Student: The target is a KH domain-containing protein from unclassified Candidatus Micrarchaeota: MKLSMQEIGLLNLLESATGAQGRDAVAVGEKLVFVVNEGQLGRAIGKGGEGLRRLEARVGKQVEVVEYAEGAEKFARNLFAPVNAENVEVKNGTAFVRFKGEDKGRAIGRGGEKAERARALLERFHGLKLKIL

The starting antibody Fv, numbered sequentially along each chain, is: VH: EVQLVESGGGLVQPGGSLRLSCAASGFFIFVVDMSWVRQAPGKGLEWVSLIDDENDNKYYADSVKGRFTISRDNSKNTLYLQMNSLRAEDTAVYYCARGFQRNSSRWMDVWGQGTLVTVSS VL: DIQMTQSPSSLSASVGDRVTITCQASQDISYYLNWYQQKPGKAPKLLIYDATSLQTGVPSRFSGSGSGTDFTFTISSLQPEDIATYYCQQSDSYPYTFGQGTKVEIK

The predicted pose of the binder on its target:
């Protein structure tokens, strides 16, 4: 994946603010979403969320952090963390992500924003459509 | 860490032009809304203009519309205010400010020190 | 345009006093109301955003309340370093507008 000069700058800012290494920064709605390397999520968030707060203060808008995974199914699960998917299946260019009824609202997010984030990132990294069950 | 520094103020005659600059460090201006806010001597704060982070949509107070142009150069991380057809009532300290965004909420969380513009014969 | 009417225009109080400043919007602005402090010769500083939320690093003696059209800013115990002019500002719609300011002094 090729990164623009602006994206490289944002990833350097992520590392400066949190110590975490990332691979992408994507605007989704009114938020900036950082995709951090596998194993870097805890470093990005930091103790008690301090890393995330420093990052937001530096960036100047609400940010979110998701963890990269090379496999499409694991990446799909990561996009909905901390909500656990009951099942993830990739079929015919679509990732089907199933949640228990009680978890589905949290997985979709307020106004569908979490689902929209997941759709954007699945398309970007794996060329997949998303269906939440 | 996060800092804004205005420059370009000075004395100018009515009808003249002046360009203000605002250099940002510690963050990237292309990610956020940026505003100009002015304060005439002994007076309150007046919002002047904003450029948003979406498609660089630009907004102006009625008092400056058609005379002032906000812009930014993301490669230099610098915000500009081109002021034309200046009037005595444009005399003020001009601040640039970063717009913090959370959900649909907006506020100006970082301000520069200001630069003085005096419009006088 | 949304007019912001701030009261009082000025006040004097003793160290330790409770200070209350009000701000009224000419139309419903929900929670999109911010409070700024400006000390003499300095740039404004954000204290309160979204009517009630305290900006990081701002002392807890500062607070905000209200929604819709009527908003209140409170300093629970005035300190010498709180001498400043305080502004409310709506961010519901363009053009953003400020109240006229409240100058706070120590007796």
């Amino acid at each position: 994946m090729k990164l623009s000069m602006q994206e490289i700058g944002l990833l350097n800012l992520l590392e400066s603010a949190t110590g975490a290494q990332g691979r992408d920064a994507v605007a989704v709605g009114e938020k900036l979403v950082f995709v951090v390397n596998e194993g870097q999520l805890g470093r990005a968030i930091g103790k008690g969320g301090e890393g995330l707060r420093r990052l937001e203060a530096r960036v100047g808008k609400q940010v979110e952090v998701v963890e990269y995974a090379e496999g499409a199914e694991k990446f799909a699960r990561n996009l909905f963390a901390p909500v656990n998917a009951e099942n993830v299946e990739v079929k015919n260019g679509t990732a089907f992500v199933r949640f228990k009824g009680e978890d589905k609202g949290r997985a979709i997010g307020r106004g569908g924003e979490k689902a929209e984030r997941a759709r954007a990132l699945l398309e970007r990294f794996h060329g997949l459509k998303l269906k939440i069950l | 860490e996060v800092q804004l520094v205005e420059s370009g103020g000075g004395l100018v005659q009515p009808g003249g032009s002046l360009r203000l600059s605002c250099a940002a460090s510690g963050f990237f201006i292309f990610v956020v809304d940026m505003s100009w806010v002015r304060q005439a001597p002994g007076k309150g704060l007046e919002w002047v203009s904003l450029i948003d982070d979406e498609n660089d949509n630009k907004y102006y107070a009625d008092s400056v519309k058609g005379r002032f142009t906000i812009s930014r150069d993301n490669s230099k991380n610098t915000l500009y205010l081109q002021m034309n057809s200046l009037r005595a009532e444009d005399t003020a300290v001009y601040y640039c400010a970063r717009g913090f965004q959370r959900n649909s909420s907006r506020w100006m969380d970082v301000w520069g020190q200001g630069t003085l513009v005096t419009v006088s014969s | 345009d949304i007019q912001m009417t701030q009261s009082p225009s000025s006040l004097s109080a003793s160290v330790g006093d409770r200070v209350t400043i009000t701000c009224q919007a000419s139309q419903d602005i929900s929670y999109y109301l911010n409070w700024y402090q400006q000390k003499p010769g300095k740039a404004p500083k954000l204290l309160i955003y979204d009517a009630t939320s305290l900006q990081t690093g701002v002392p807890s003696r500062f607070s905000g309340s209200g929604s819709g059209t009527d908003f209140t800013f409170t300093i629970s115990s005035l300190q010498p370093e709180d001498i400043a002019t305080y502004y409310c500002q709506q961010s519901d719609s363009y053009p953003y507008t400020f109240g006229q300011g409240t100058k706070v002094e120590i007796k």

Tutor: All structures and binding outcomes here are computed predictions, not measurements.

Student: What happens with heavy G26W and R98M?

Tutor: Predicted binding is much weaker. Gly26, in CDR-H1, hydrogen-bonds through its backbone to target Arg58. Arg98, in CDR-H3, hydrogen-bonds to the backbone of target Ala57 and Arg58, which methionine's side chain cannot imitate. The variant has no reliable placement, so its contacts are unknown.

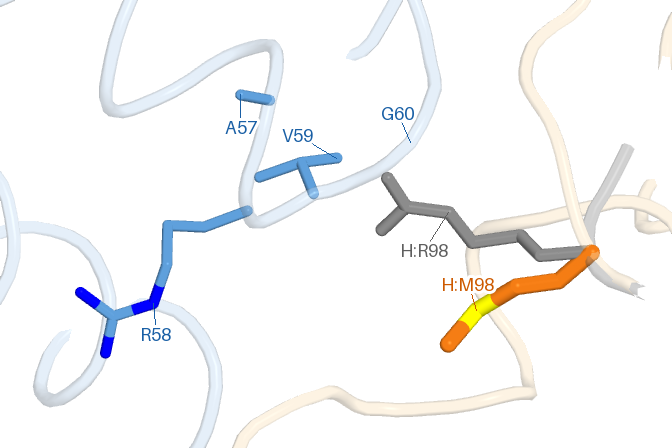
Heavy R98M overlaid on the earlier pose near target Ala57 and Arg58, with the old side chain gray, the new orange and the target blue. Throughout, dashed lines are the polar contacts of just the one model drawn; the description keeps to bonds found in a majority of the models.

Student: And heavy V32Y with R106H?

Tutor: This is expected to be a far weaker binder. Heavy Val32 rests against target Gly60, while Arg106 only grazes target Glu30. No dependable pose emerges; tyrosine may be too bulky so near the target's backbone.

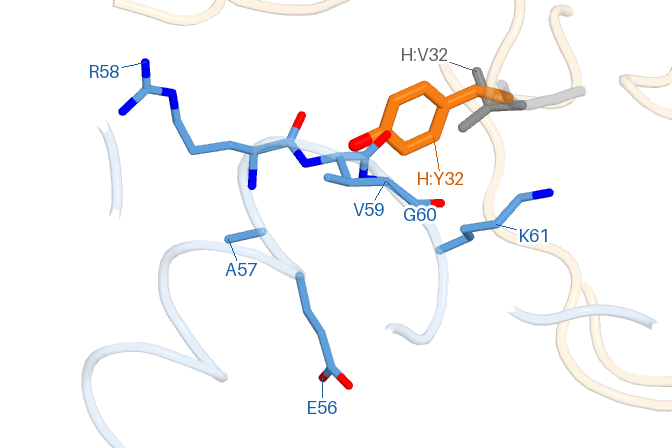
Heavy V32Y overlaid on the earlier pose near target Gly60.

Student: How about heavy F30N and F100V?

Tutor: Predicted binding is far weaker, with the pose uncertain. Heavy Phe30 covers Gln6 and Leu10 on a target helix, and Phe100 lies across target Glu56, Gly60 and Lys61. Both replacements probably cover too little surface.

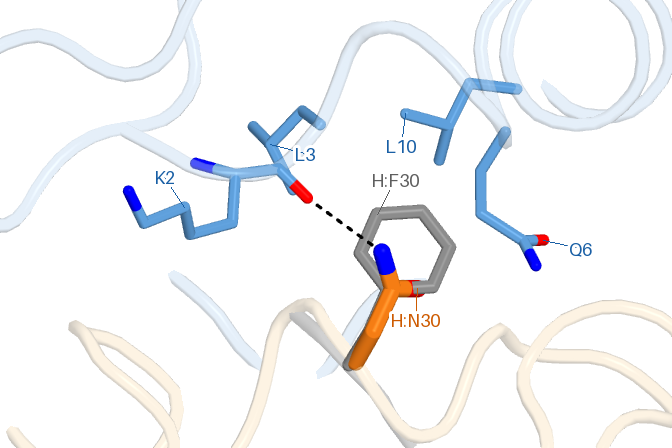
Heavy F30N near target Gln6 and Leu10.

Student: What do heavy R98Y and F100T do?

Tutor: They make predicted binding much weaker and leave no trustworthy pose. Tyrosine is unlikely to reproduce Arg98's hydrogen bonds, and threonine lacks Phe100's broad face. Either could be responsible.

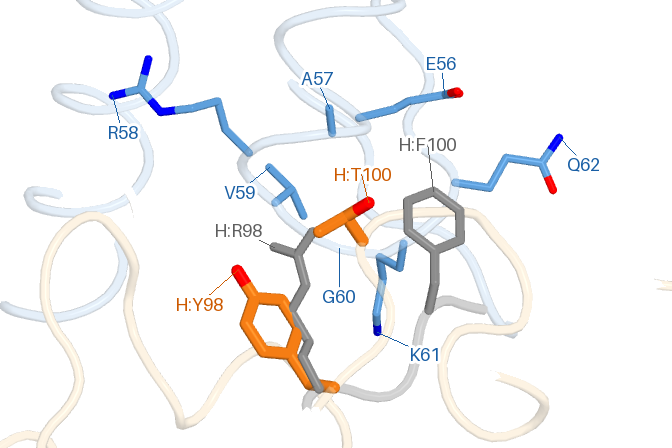
Heavy R98Y and F100T overlaid on the earlier pose near target Glu56 to Gln62.

Student: Next, heavy F30Y and V31D?

Tutor: A much weaker binder is expected, with no clear placement. Heavy Val31 touches target Leu10 and Lys61, and its backbone hydrogen-bonds to the latter. Aspartate might suit the lysine, but a charge beside leucine could be costly. Tyrosine's added hydroxyl can't be judged separately.

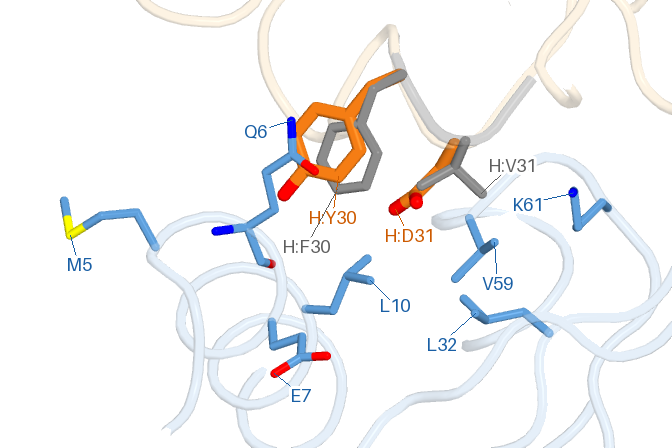
Heavy F30Y and V31D overlaid on the earlier pose near target Leu10 and Lys61.

Student: Heavy F30L with F100E?

Tutor: Predicted binding is much weaker, and the pose is unresolved. Leucine stays hydrophobic but gives up the ring. Glutamate could pair with target Lys61, yet might be repelled by target Glu56.

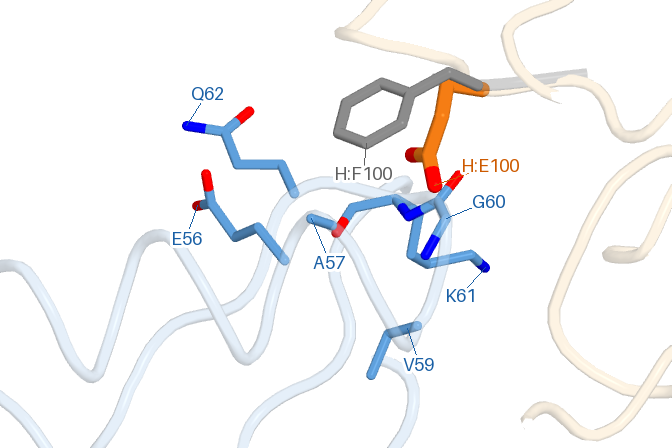
Heavy F100E overlaid on the earlier pose near target Glu56 and Lys61.

Student: What if heavy V32Y and R98Y are combined?

Tutor: The result is expected to be a far weaker binder, without a credible pose. Both original residues touch target Gly60, so paired tyrosines may crowd that spot.

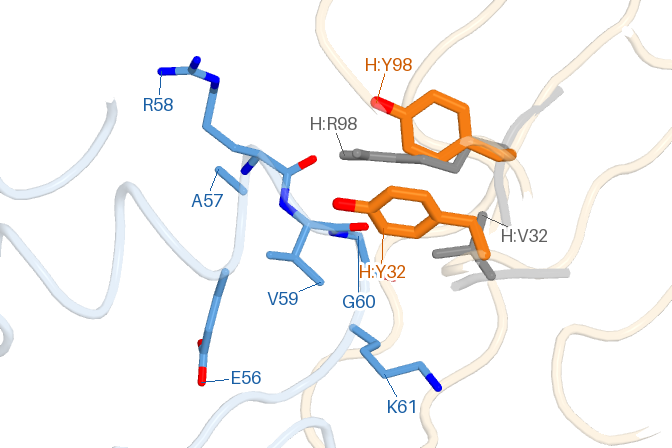
Heavy V32Y and R98Y overlaid on the earlier pose near target Arg58 and Gly60.

Student: And heavy F28H with R106E?

Tutor: Predicted binding is far weaker. Heavy Phe28 lies on target Gly9, Leu10 and Leu13, a hydrophobic helix face that probably suits histidine less. R106E also puts negative charge near target Glu30. With the placement uncertain, both explanations are tentative.

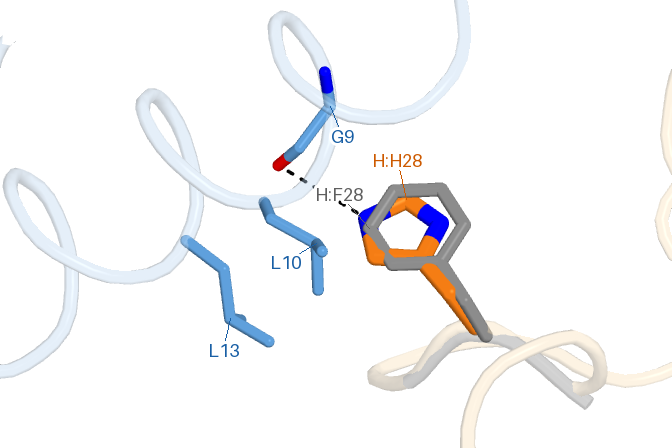
Heavy F28H near target Gly9, Leu10 and Leu13.

Student: What about heavy F28S and S104T?

Tutor: Again predicted binding is much weaker, with no settled pose. Serine would leave those target leucines largely uncovered. Heavy Ser104 hydrogen-bonds to target Glu30 through its backbone, which threonine could in principle still do.

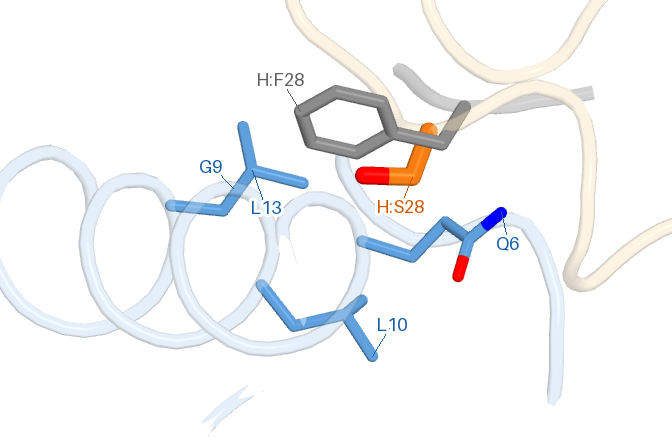
Heavy F28S near target Leu10 and Leu13.

Student: Suppose the swaps are heavy F30L and F100L?

Tutor: That is expected to be a much weaker binder, and it can't be placed reliably. Both positions remain hydrophobic, suggesting that ring shape or size matters at one or both.

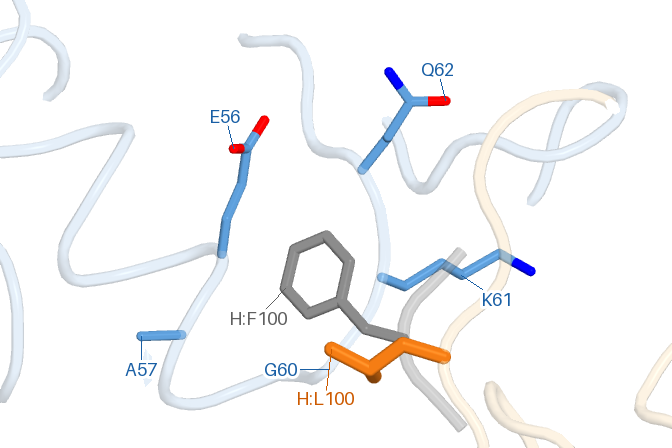
Heavy F100L near target Glu56, Gly60 and Lys61.

Student: How do heavy R98F and S104E fare?

Tutor: Predicted binding is far weaker, the pose again doubtful. Phenylalanine cannot donate Arg98's hydrogen bonds, and glutamate brings a like charge toward target Glu30.

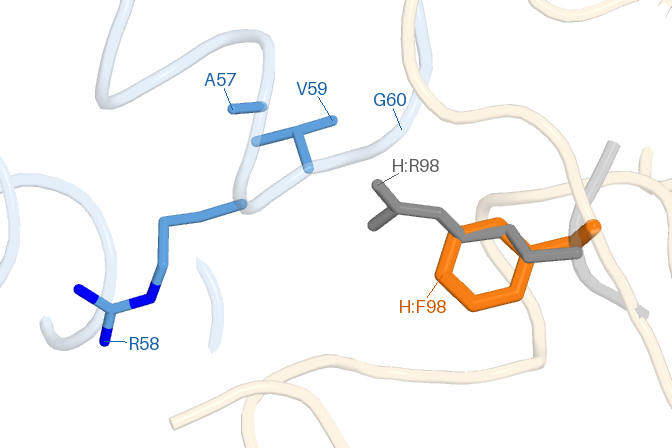
Heavy R98F overlaid on the earlier pose near target Ala57 and Arg58.

Student: And heavy S104G with light S91D?

Tutor: Predicted binding is stronger, and this becomes the baseline. Heavy Gly104 keeps the backbone hydrogen bond to target Glu30. Light position 91, in CDR-L3, has no lasting target contact before or after. Heavy Val31 shifts its packing from target Lys61 to Val59. Glycine may let the loop settle more easily, but this trial can't separate the swaps.

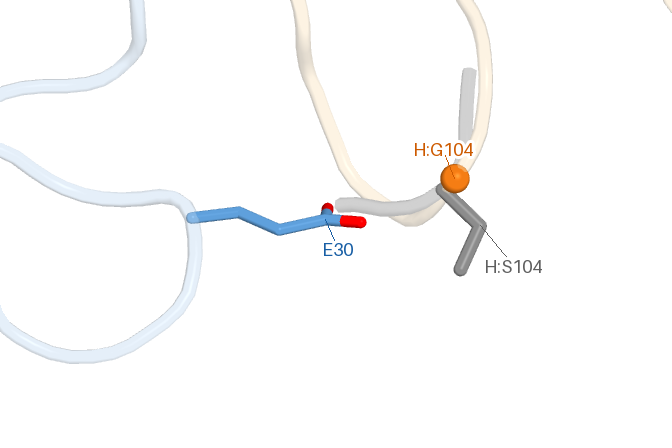
Heavy S104G near target Glu30.

Student: What comes of heavy E54S and light Y96W?

Tutor: Predicted binding is essentially unchanged, so neither is kept. These positions, in CDR-H2 and CDR-L3, make no sustained target contact in either version. Heavy Arg102 loses its salt bridge to target Glu56, which suggests that bridge is dispensable.

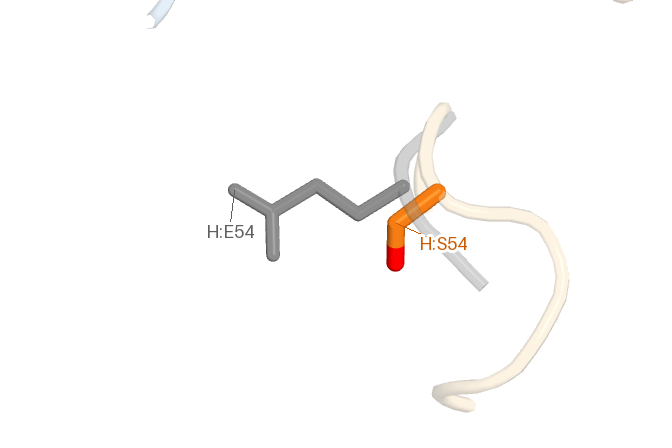
Heavy E54S, with no target residue close enough to draw.

Student: Heavy F27V and F100W?

Tutor: This variant is expected to be a much weaker binder than the baseline, and its placement is unclear. Heavy Phe27 only brushes target Arg58, though it might support its own loop. Tryptophan keeps position 100 aromatic but may fit differently from phenylalanine.

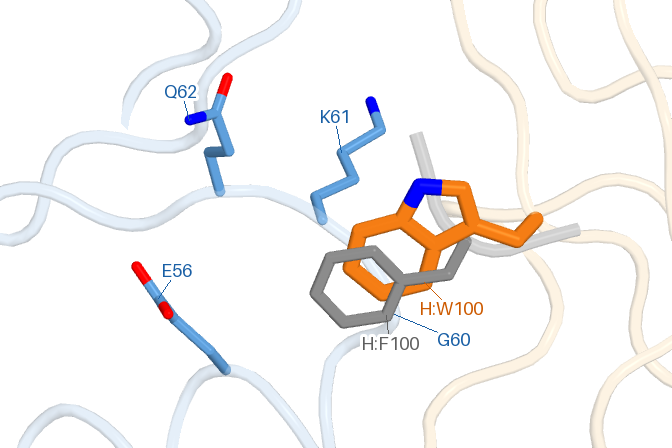
Heavy F100W near target Glu56, Gly60 and Lys61.

Student: What about heavy K58T and G99P?

Tutor: The pair is expected to give a stronger binder and is carried into the baseline. Heavy position 58, in CDR-H2, makes no regular target contact either way, and Pro99 skims target Gly60 as glycine did. Elsewhere, heavy Arg106 gains a salt bridge to target Glu30, and heavy Val31 trades target Val59 for Leu32, on a strand. Proline may stiffen CDR-H3 helpfully, though neither swap is isolated.

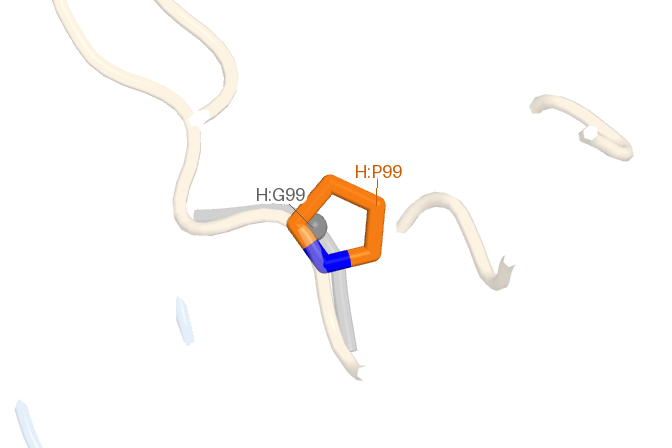
Heavy G99P, with no target residue near enough to show.

Student: And heavy V32D with F100T?

Tutor: Predicted binding is much weaker than the baseline's, with no convincing pose. Aspartate might bury a charge against target Gly60, while threonine removes the ring covering that same loop.

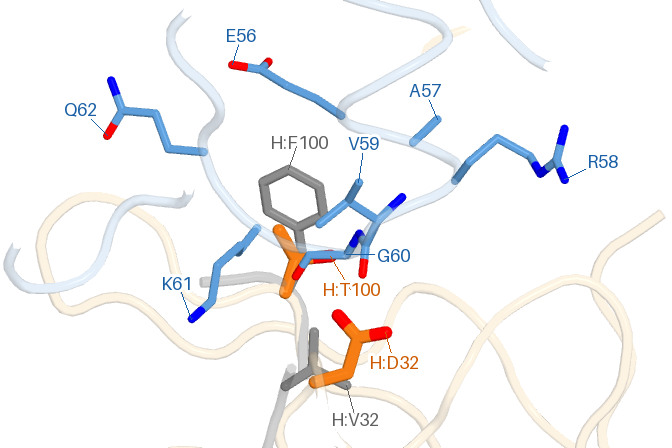
Heavy V32D and F100T overlaid on the earlier pose near target Gly60 and Lys61.

Student: How about heavy F27L and F30L?

Tutor: Predicted binding is far weaker, although a pose survives. Heavy Phe27 brushed target Leu13, Arg58 and Val59; leucine grazes only Arg58. Heavy Leu30 keeps target Gln6 but loses Leu10, and heavy Val31 loses target Leu32. The smaller side chains seem to cover the hydrophobic patch less fully.

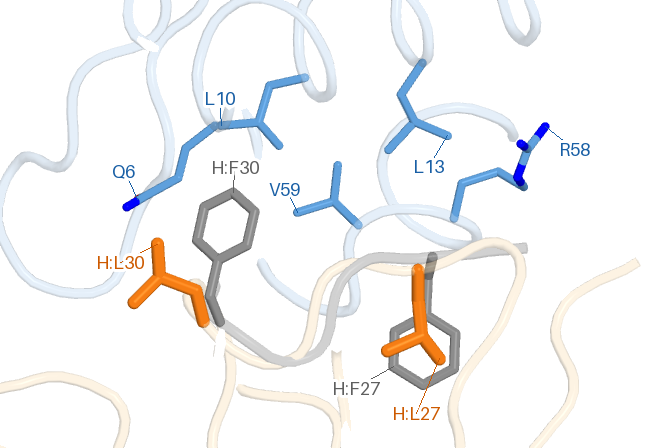
Heavy F27L and F30L near target Gln6, Leu10, Leu13 and Arg58.

Student: Which design is best overall?

Tutor: The one carrying heavy K58T, G99P and S104G with light S91D. It is expected to be a much stronger binder than the start, with moderate confidence in the modelled interface: VH: EVQLVESGGGLVQPGGSLRLSCAASGFFIFVVDMSWVRQAPGKGLEWVSLIDDENDNTYYADSVKGRFTISRDNSKNTLYLQMNSLRAEDTAVYYCARPFQRNGSRWMDVWGQGTLVTVSS VL: DIQMTQSPSSLSASVGDRVTITCQASQDISYYLNWYQQKPGKAPKLLIYDATSLQTGVPSRFSGSGSGTDFTFTISSLQPEDIATYYCQQDDSYPYTFGQGTKVEIK

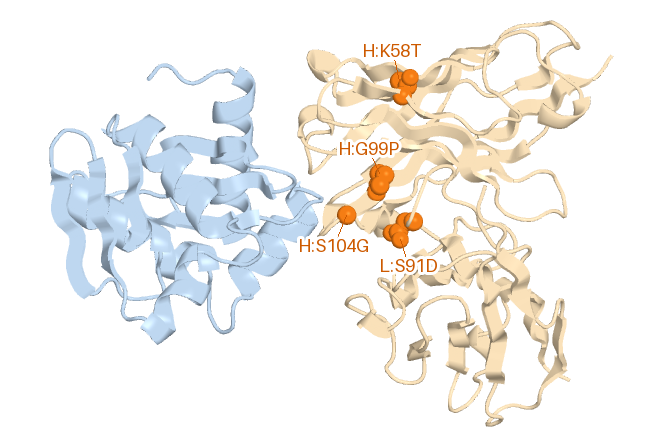
The final complex, target pale blue and binder pale orange, with changed side chains as orange spheres.

Student: So what does this target want from a binder?

Tutor: The predictions favor an interface carried by the heavy chain. Phenylalanines at 28 and 30 cover the target helix from Gln6 to Leu13, while Val31 meets target Leu32. Around the target's Gly60 loop, they favor compact Val32, flat Phe100 and Arg98 hydrogen-bonding to the backbone of target Ala57 and Arg58.

Polar contacts complete the site: heavy Asp53 pairs with target Lys61, and heavy Arg106 with target Glu30. Backbone hydrogen bonds link heavy Gly26 to target Arg58, Val31 to target Lys61, Gln101 to target Gly60 and Gln62, and Gly104 to target Glu30.

They argue against replacing those phenylalanines or Arg98, adding bulk at heavy 26 or 32, and putting acids at heavy 31, 32, 100, 104 or 106. Since every swap came paired, each warning is an inference. The predicted gains come from leaving the main contacting side chains intact and changing positions around them.